Scientist: The target is the protein serine/threonine phosphatase 2C C-terminal domain-containing protein from Bugula neritina.

Target sequence: MTNEDVANLVRYHMQITSNLTDICNKIVDTCLHKGSRDNMSIVIVALPGAPTLNEEVIKADNDCNTRLEAHVRKEFEVQPEVDVQSIVHAISHKEVEFEGLPPGGGIHTKYNFIEDLLNSLKNTAAGGDNGDQ

Starting minibinder: GPEPGAIGKGGSIQLFVDPDGGIIASLASSKDPEEQRRLLKEAIRLIRRILRELGYDDLAELEFLVRFLSRDDDDDDDDDDDDHVPIEIVAR

Backbone model:
């Protein structure tokens, strides 16, 4: 990720949560999901004037998650063996159009969301009453 | 031998400073975990210098927050198998 990508994504997440540790984790996760294999650390300093919680951004992020969930469920119905990498790849390479993704990180910011949803769907489809594993 | 400050593993520090937008961010990366820790310490030193230049002189409070988020090598890091430990600094 470029400096601008990191800054834009930090600003976005600051409008959704006040927990800087969560933001740091999400930035590192996004970098890793974009293909970095390096060990990574991030330091964020929030000064006066930093973005604060913004209800419009929170609602937009929730709407994005709702649309993404519907997309993932549809992909799973077509191919129950679909994995997170193929869904992320299709969106990041614009084989599937998907709007309203977080700035700076795009679909890679949603990698864990997609992965968790797919794992839940696969456990339910296997007839498991408890997603053990 | 590798060059000073680099173990030939592609370690780097990215630094973003936007004082008007209220954010300073530093991302450090390396293929070598020990170099990663060294780069993190260097990033914190650079940020302290920037904060001083911007007029944030309460470095004692900043130093406390960094210590709270830092990990020491006291017993070991057996709880941290290979997770990346992000560090946050809260300035007023």
């Amino acid at each position: 990720m470029t400096n601008e990508d990191v800054a834009n994504l930090v600003r976005y997440h600051m409008q959704i949560t006040s927990n800087l540790t969560d933001i740091c984790n999400k930035i590192v996760d996004t970098c890793l999901h974009k293909g970095s294999r390096d060990n990574m650390s991030i330091v964020i300093v929030a000064l006066p004037g930093a973005p604060t919680l913004n209800e419009e951004v929170i609602k937009a992020d929730n709407d994005c998650n709702t649309r993404l969930e519907a997309h993932v469920r549809k992909e799973f119905e077509v191919q129950p063996e679909v994995d997170v990498q193929s869904i992320v790849h299709a969106i990041s390479h614009k084989e599937v159009e998907f709007e309203g993704l977080p700035p700076g990180g795009g679909i890679h910011t949603k990698y864990n969301f997609i992965e968790d949803l797919l794992n839940s769907l696969k456990n339910t489809a296997a007839g498991g009453d408890n997603g053990d594993q | 031998g590798p060059e000073p400050g680099a173990i030939g593993k592609g370690g780097s520090i990215q630094l973003f400073v936007d004082p008007d937008g209220g954010i300073i961010a530093s991302l450090a990366s390396s293929k070598d975990p020990e170099e990663q820790r060294r780069l993190l310490k260097e990033a914190i030193r650079l940020i302290r210098r920037i904060l001083r230049e911007l007029g944030y002189d309460d470095l004692a409070e900043l130093e406390f927050l960094v210590r709270f988020l830092s990990r020491d090598d006291d017993d070991d890091d057996d709880d941290d198998d290979d997770d990346h430990v992000p560090i946050e600094i809260v300035a007023r």

Colleague: Every structure and every effect on binding here comes from computation, not experiment.

Scientist: Could E88R/R92K cost the binder some of its grip?

Colleague: No, the predicted grip stays as before. Binder position 88 only grazes the target as either Glu or Arg, and Lys92 finds no lasting partner. The starting design remains the template.

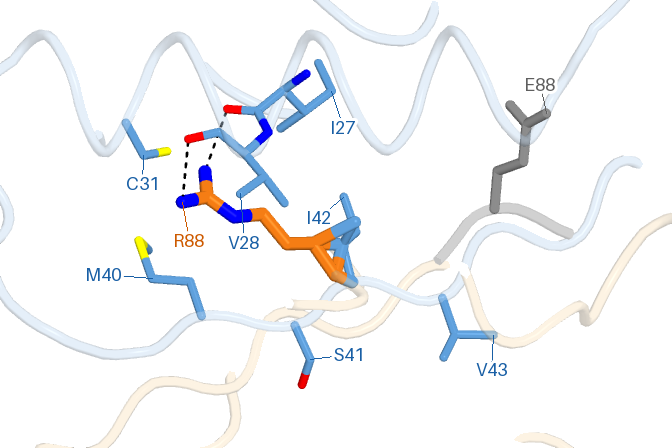
E88R near target Ile42 and Val43, with the old side chain gray, the new one orange and target residues blue. Only one of the repeated predictions is pictured each time, with dashes for its possible hydrogen bonds; the description keeps to bonds found in a majority of the models.

Scientist: Does G21L/E88L weaken binding?

Colleague: Yes, sharply, in the prediction. Both binder loop positions had only skimmed the target. Now Leu21 meets target Arg11 and Leu88 meets target Leu20, but the pose shifts and binder Asp18 loses its salt bridge to Arg11. The loop may need glycine's flexibility at 21, though either edit could be responsible.

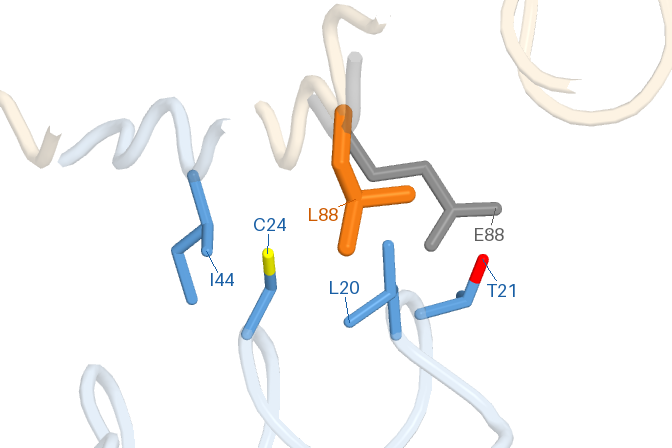
E88L with target Leu20, Thr21, Cys24 and Ile44.

Scientist: Does K31N/Q36V retain, exceed or fall short of the template's binding?

Colleague: It is predicted to retain it. Binder position 31 trades a salt bridge with target Asp38 for a backbone hydrogen bond to Asn39. Val36 rests against target Ser41, where glutamine made a hydrogen bond. Neither original polar contact looks essential.

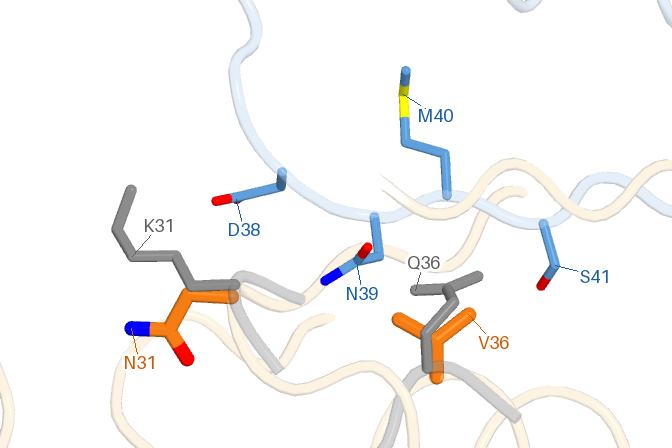
K31N/Q36V with target Asp38, Asn39, Met40 and Ser41.

Scientist: Up, down or flat: binding after Q36M/E88F?

Colleague: Flat, as modelled. Binder Met36 also swaps the Ser41 hydrogen bond for packing. Phe88, unlike the loosely placed glutamate, lies against target Val43 and pairs with Ile42's backbone, yet brings no net benefit.

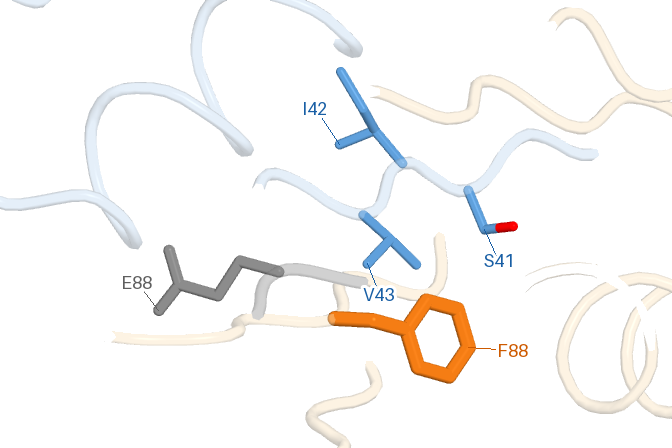
E88F with target Ser41, Ile42 and Val43.

Scientist: Could Q14L/D32Q loosen the grip?

Colleague: Yes, the computed grip loosens. Binder Gln14 hydrogen-bonds to target Asn3 and the backbone of Met1, whereas leucine can only lean on Asn3. Position 32 brushes target Asn39 either way, so the lost bonds are the likelier cause.

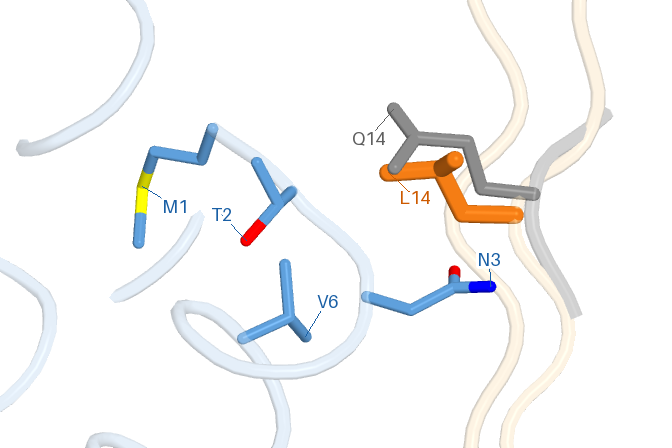
Q14L with target Met1, Thr2, Asn3 and Val6.

Scientist: Does L65A/I87E weaken binding?

Colleague: No, it strengthens predicted binding, and this mutant becomes the template. Binder Leu65 had no stable contact. In a shifted pose, Ala65 nestles against target Leu20 and Thr21 and pairs with Ile44's backbone. Binder Glu63 pairs with target Ala46, Leu62 covers Val45 and Leu47, and position 87 loses its faint contact. The binder's third strand thus docks along the target's sheet. A smaller residue at 65 may make room while charge at 87 discourages the tail from competing, but their effects can't be separated.

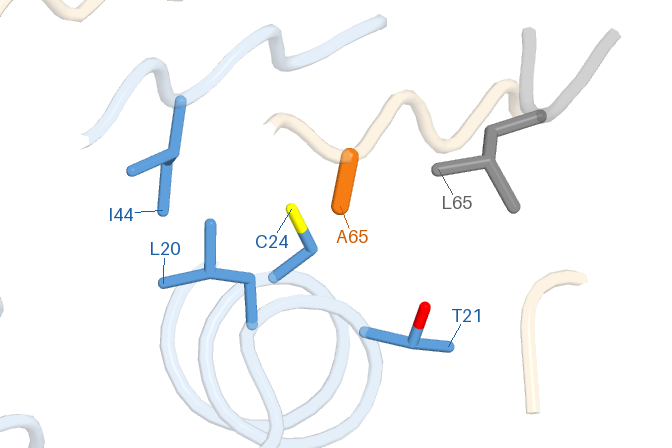
L65A with target Leu20, Thr21, Cys24 and Ile44.

Scientist: How does S29D/E88L compare with the new template?

Colleague: Its predicted binding falls short. Binder Ser29 sat against target Asp38, so Asp29 brings two negative charges together, and binder Lys31 stops packing there. Repulsion plausibly outweighs Leu88's new contact with target Thr21.

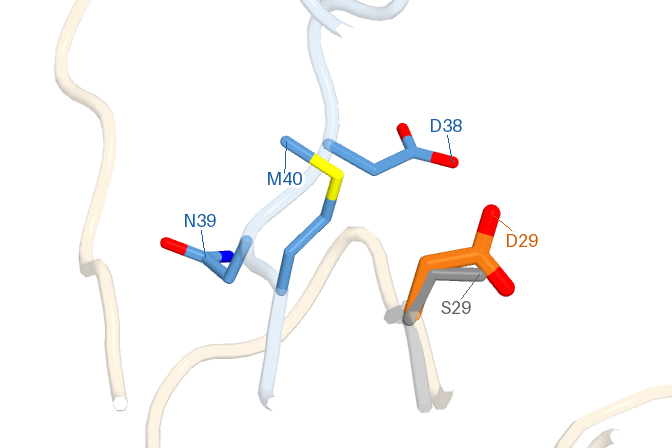
S29D with target Asp38, Asn39 and Met40.

Scientist: Up, down or flat after I44E/L51F?

Colleague: Far down, by prediction. Both sit in the binder's first helix, originally just reaching target Val43, Val45 and Leu47. Phe51 presses on Val45, while Glu44 loses touch. A charge or a bulky ring may disrupt this hydrophobic layer, though the contacts alone don't explain so large a drop.

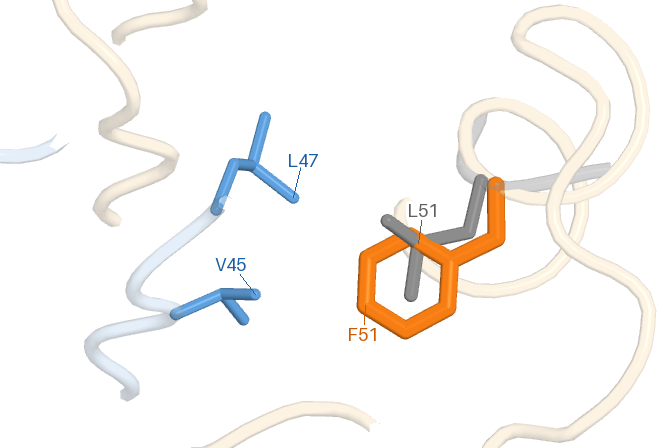
L51F with target Val45 and Leu47.

Scientist: Could F16M/S70Q cost some grip?

Colleague: No, the modelled grip is about the same. In the binder's first strand, Phe16 lay on target Ala7 and Arg11, and Met16 moves to Asn3 and Val6, so either hydrophobic residue seems acceptable. Position 70 stays at the fringe of target Asn39.

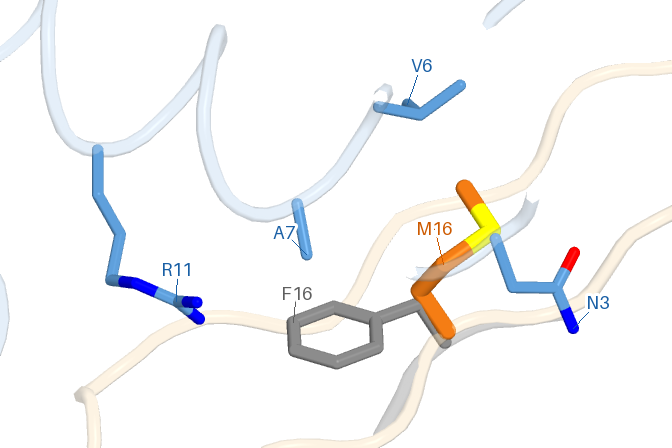
F16M with target Asn3, Val6, Ala7 and Arg11.

Scientist: Does A65V/R71L weaken binding?

Colleague: No, predicted binding looks unaffected. Binder Val65 pairs with target Ile42 instead of Ile44 and packs against Cys24 and Asn25, as though the strand slides by two residues. Leu71 gives up arginine's contacts with target Leu32 and Arg37 through Asn39, but also escapes the like charge of Arg37. Gains and losses may cancel.

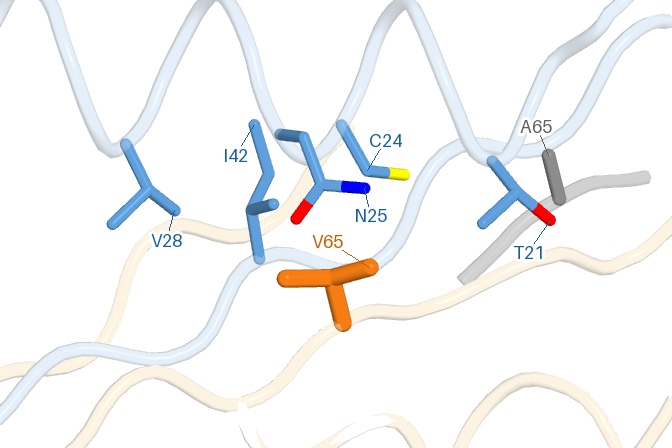
A65V with target Thr21, Cys24, Asn25, Val28 and Ile42.

Scientist: Does A28I/R71P retain, exceed or fall short of the template's binding?

Colleague: It retains it, as computed. In the binder's second strand, Ile28 keeps alanine's backbone pairing with target Ser41 and adds packing there. Pro71 only skims target Asn39, again suggesting that Arg71's contacts are dispensable.

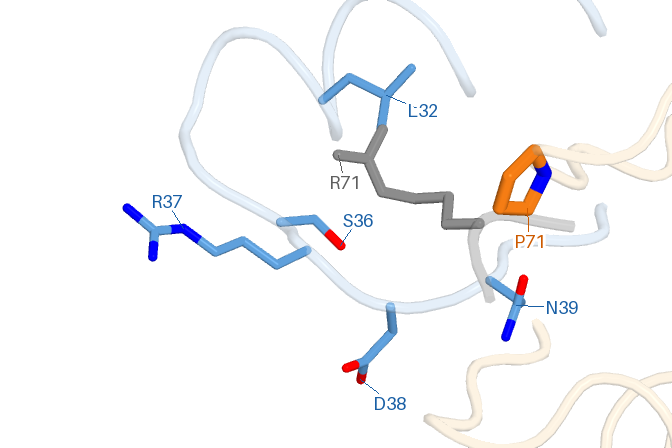
R71P with target Leu32, Arg37, Asp38 and Asn39.

Scientist: Up, down or flat after R67L/L69Y?

Colleague: Up, in the prediction, so this becomes the template. Both belong to the binder's third strand and keep their backbone bonds to target Ile42 and Met40. Arg67 hydrogen-bonded to target Asn25; Leu67 instead packs among Cys24, Asn25, Val28 and Ile42. Tyr69 keeps leucine's contacts with target Val28 and Leu32 and adds Met40. Together they probably fill the largely hydrophobic groove between the target's helix and strand more completely.

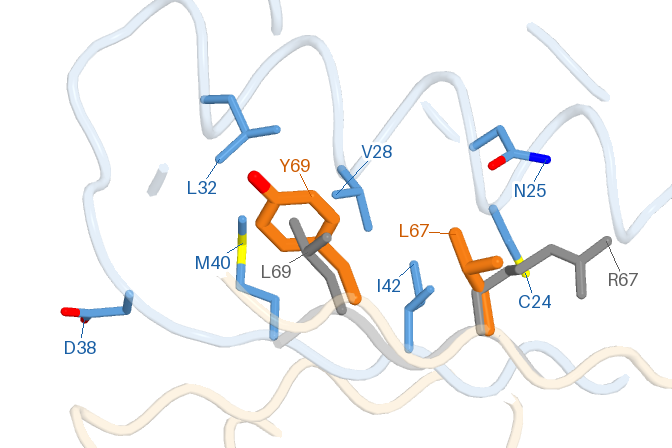
R67L/L69Y with target Cys24, Asn25, Val28, Leu32, Met40 and Ile42.

Scientist: Could S30T/E61Q loosen the grip?

Colleague: No, the expected grip holds steady. Binder Thr30 keeps serine's hydrogen bonds to target Asn39, which use the binder's backbone, and position 61 has no lasting contact in either form.

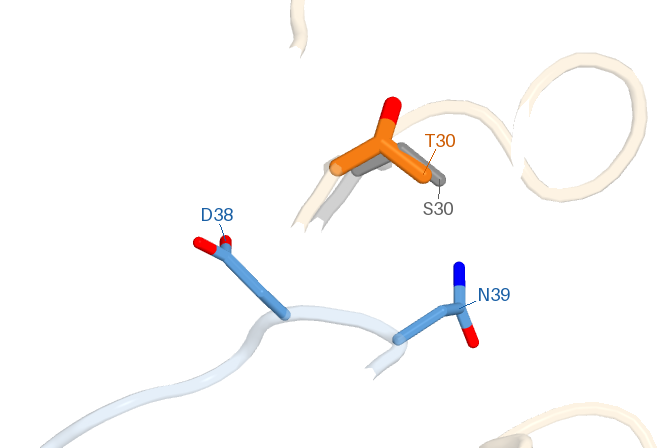
S30T with target Asp38 and Asn39.

Scientist: Does A25W/S30Y weaken binding?

Colleague: Yes, predicted binding falls steeply. Binder Ala25 lightly touched target Val43 and Ile44, while Trp25 reaches Asn3, Val6, Ala7 and Ile44. Tyr30 keeps the bonds to target Asn39 and adds packing. However, binder Ile23, Lys31 and Pro33 lose packing against target Pro51, Asp38 and Asn39, respectively. One or both large rings may crowd the second strand.

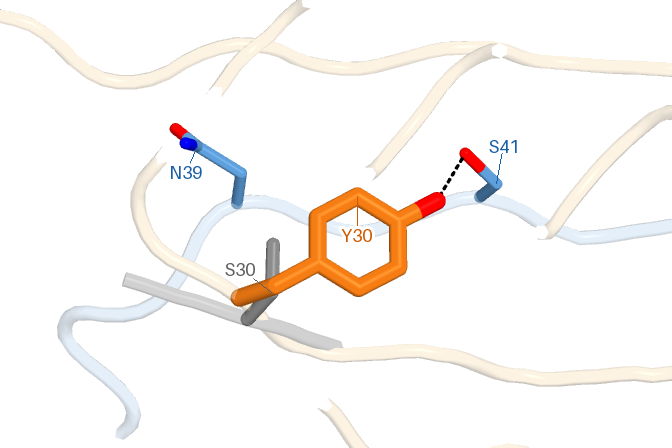
S30Y with target Asn39 and Ser41.

Scientist: How does L15N/P19G compare with the template?

Colleague: It falls far short in predicted binding, and adopts a different pose. Binder Leu15 only brushed target Asn3, and Pro19 brushed Leu47 and Pro48; neither replacement holds a contact. Such light contacts hardly explain the loss. Perhaps a polar strand residue and a floppier turn unsettle the binder's own fold.

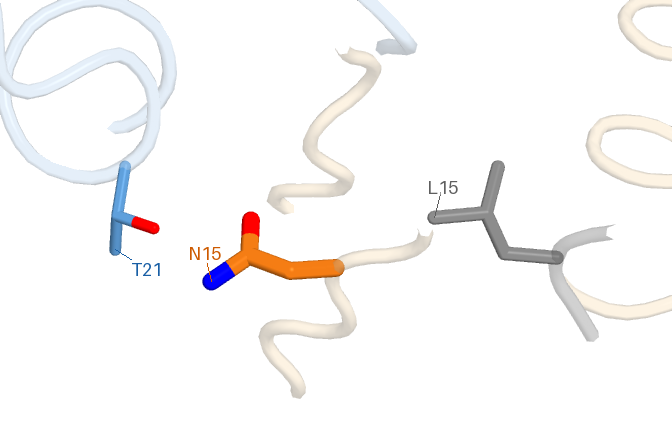
L15N with target Thr21.

Scientist: Up, down or flat after E63M/Y69Q?

Colleague: Far down, as modelled, with a shifted pose. Binder Met63 touches target Val45 but loses glutamate's packing on Leu20 and backbone pairing with Ala46. Gln69 loses all of tyrosine's hold on target Val28, Leu32 and Met40. The third strand seems to come loose at both ends, with neither edit singled out.

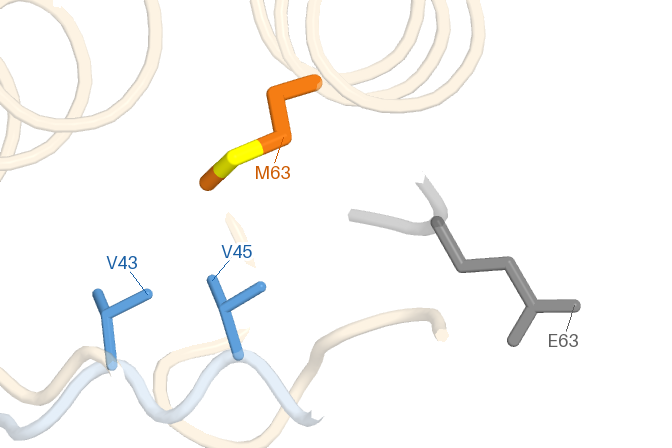
E63M with target Val43 and Val45.

Scientist: Which design is best overall?

Colleague: The one carrying L65A/R67L/L69Y/I87E. Its predicted binding is far better than the starting design's, and its interface is modelled with confidence.

Final sequence: GPEPGAIGKGGSIQLFVDPDGGIIASLASSKDPEEQRRLLKEAIRLIRRILRELGYDDLAELEFAVLFYSRDDDDDDDDDDDDHVPEEIVAR

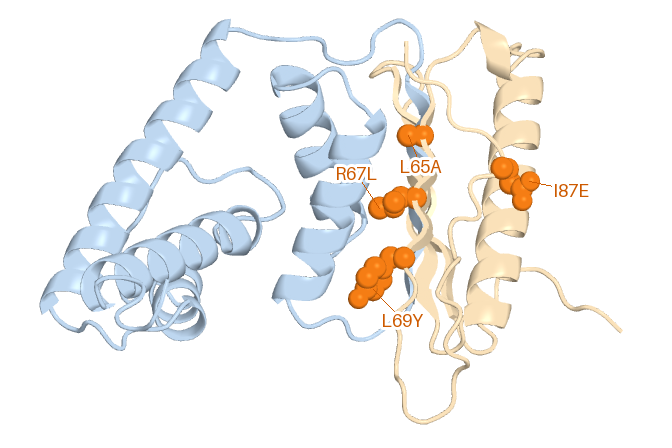
The final complex, with the target pale blue, the binder pale orange and side chains that differ from the start as orange spheres.

Scientist: What does this target want from a binder?

Colleague: The predictions favor backbone pairing along both sides of the target's Asn39 to Leu47 stretch, using binder residues 22 to 30 and 63 to 69. They favor a small residue at binder 65, with alanine and valine both accommodated, and Leu67 and Tyr69 filling the groove lined by target Cys24, Val28, Leu32, Met40 and Ile42. Hydrophobic binder residues at 23, 47 and 62 cover target Val10, Met14, Val43, Val45 and Leu47. At the edges, a hydrogen-bonding side chain at binder 14 appears useful, and Asp18 pairs with target Arg11, while binder 31, 36 and 71 tolerate change.

Since the edits come in pairs, the cautions are inferences. The predictions disfavor negative charge beside target Asp38, bulky residues at binder 21 or at 25 and 30 together, and glutamine at 69. They also favor leaving binder Leu15, Pro19, Ile44, Leu51 and Glu63 alone. Added contacts offer little when they disturb the pose that keeps the strands paired.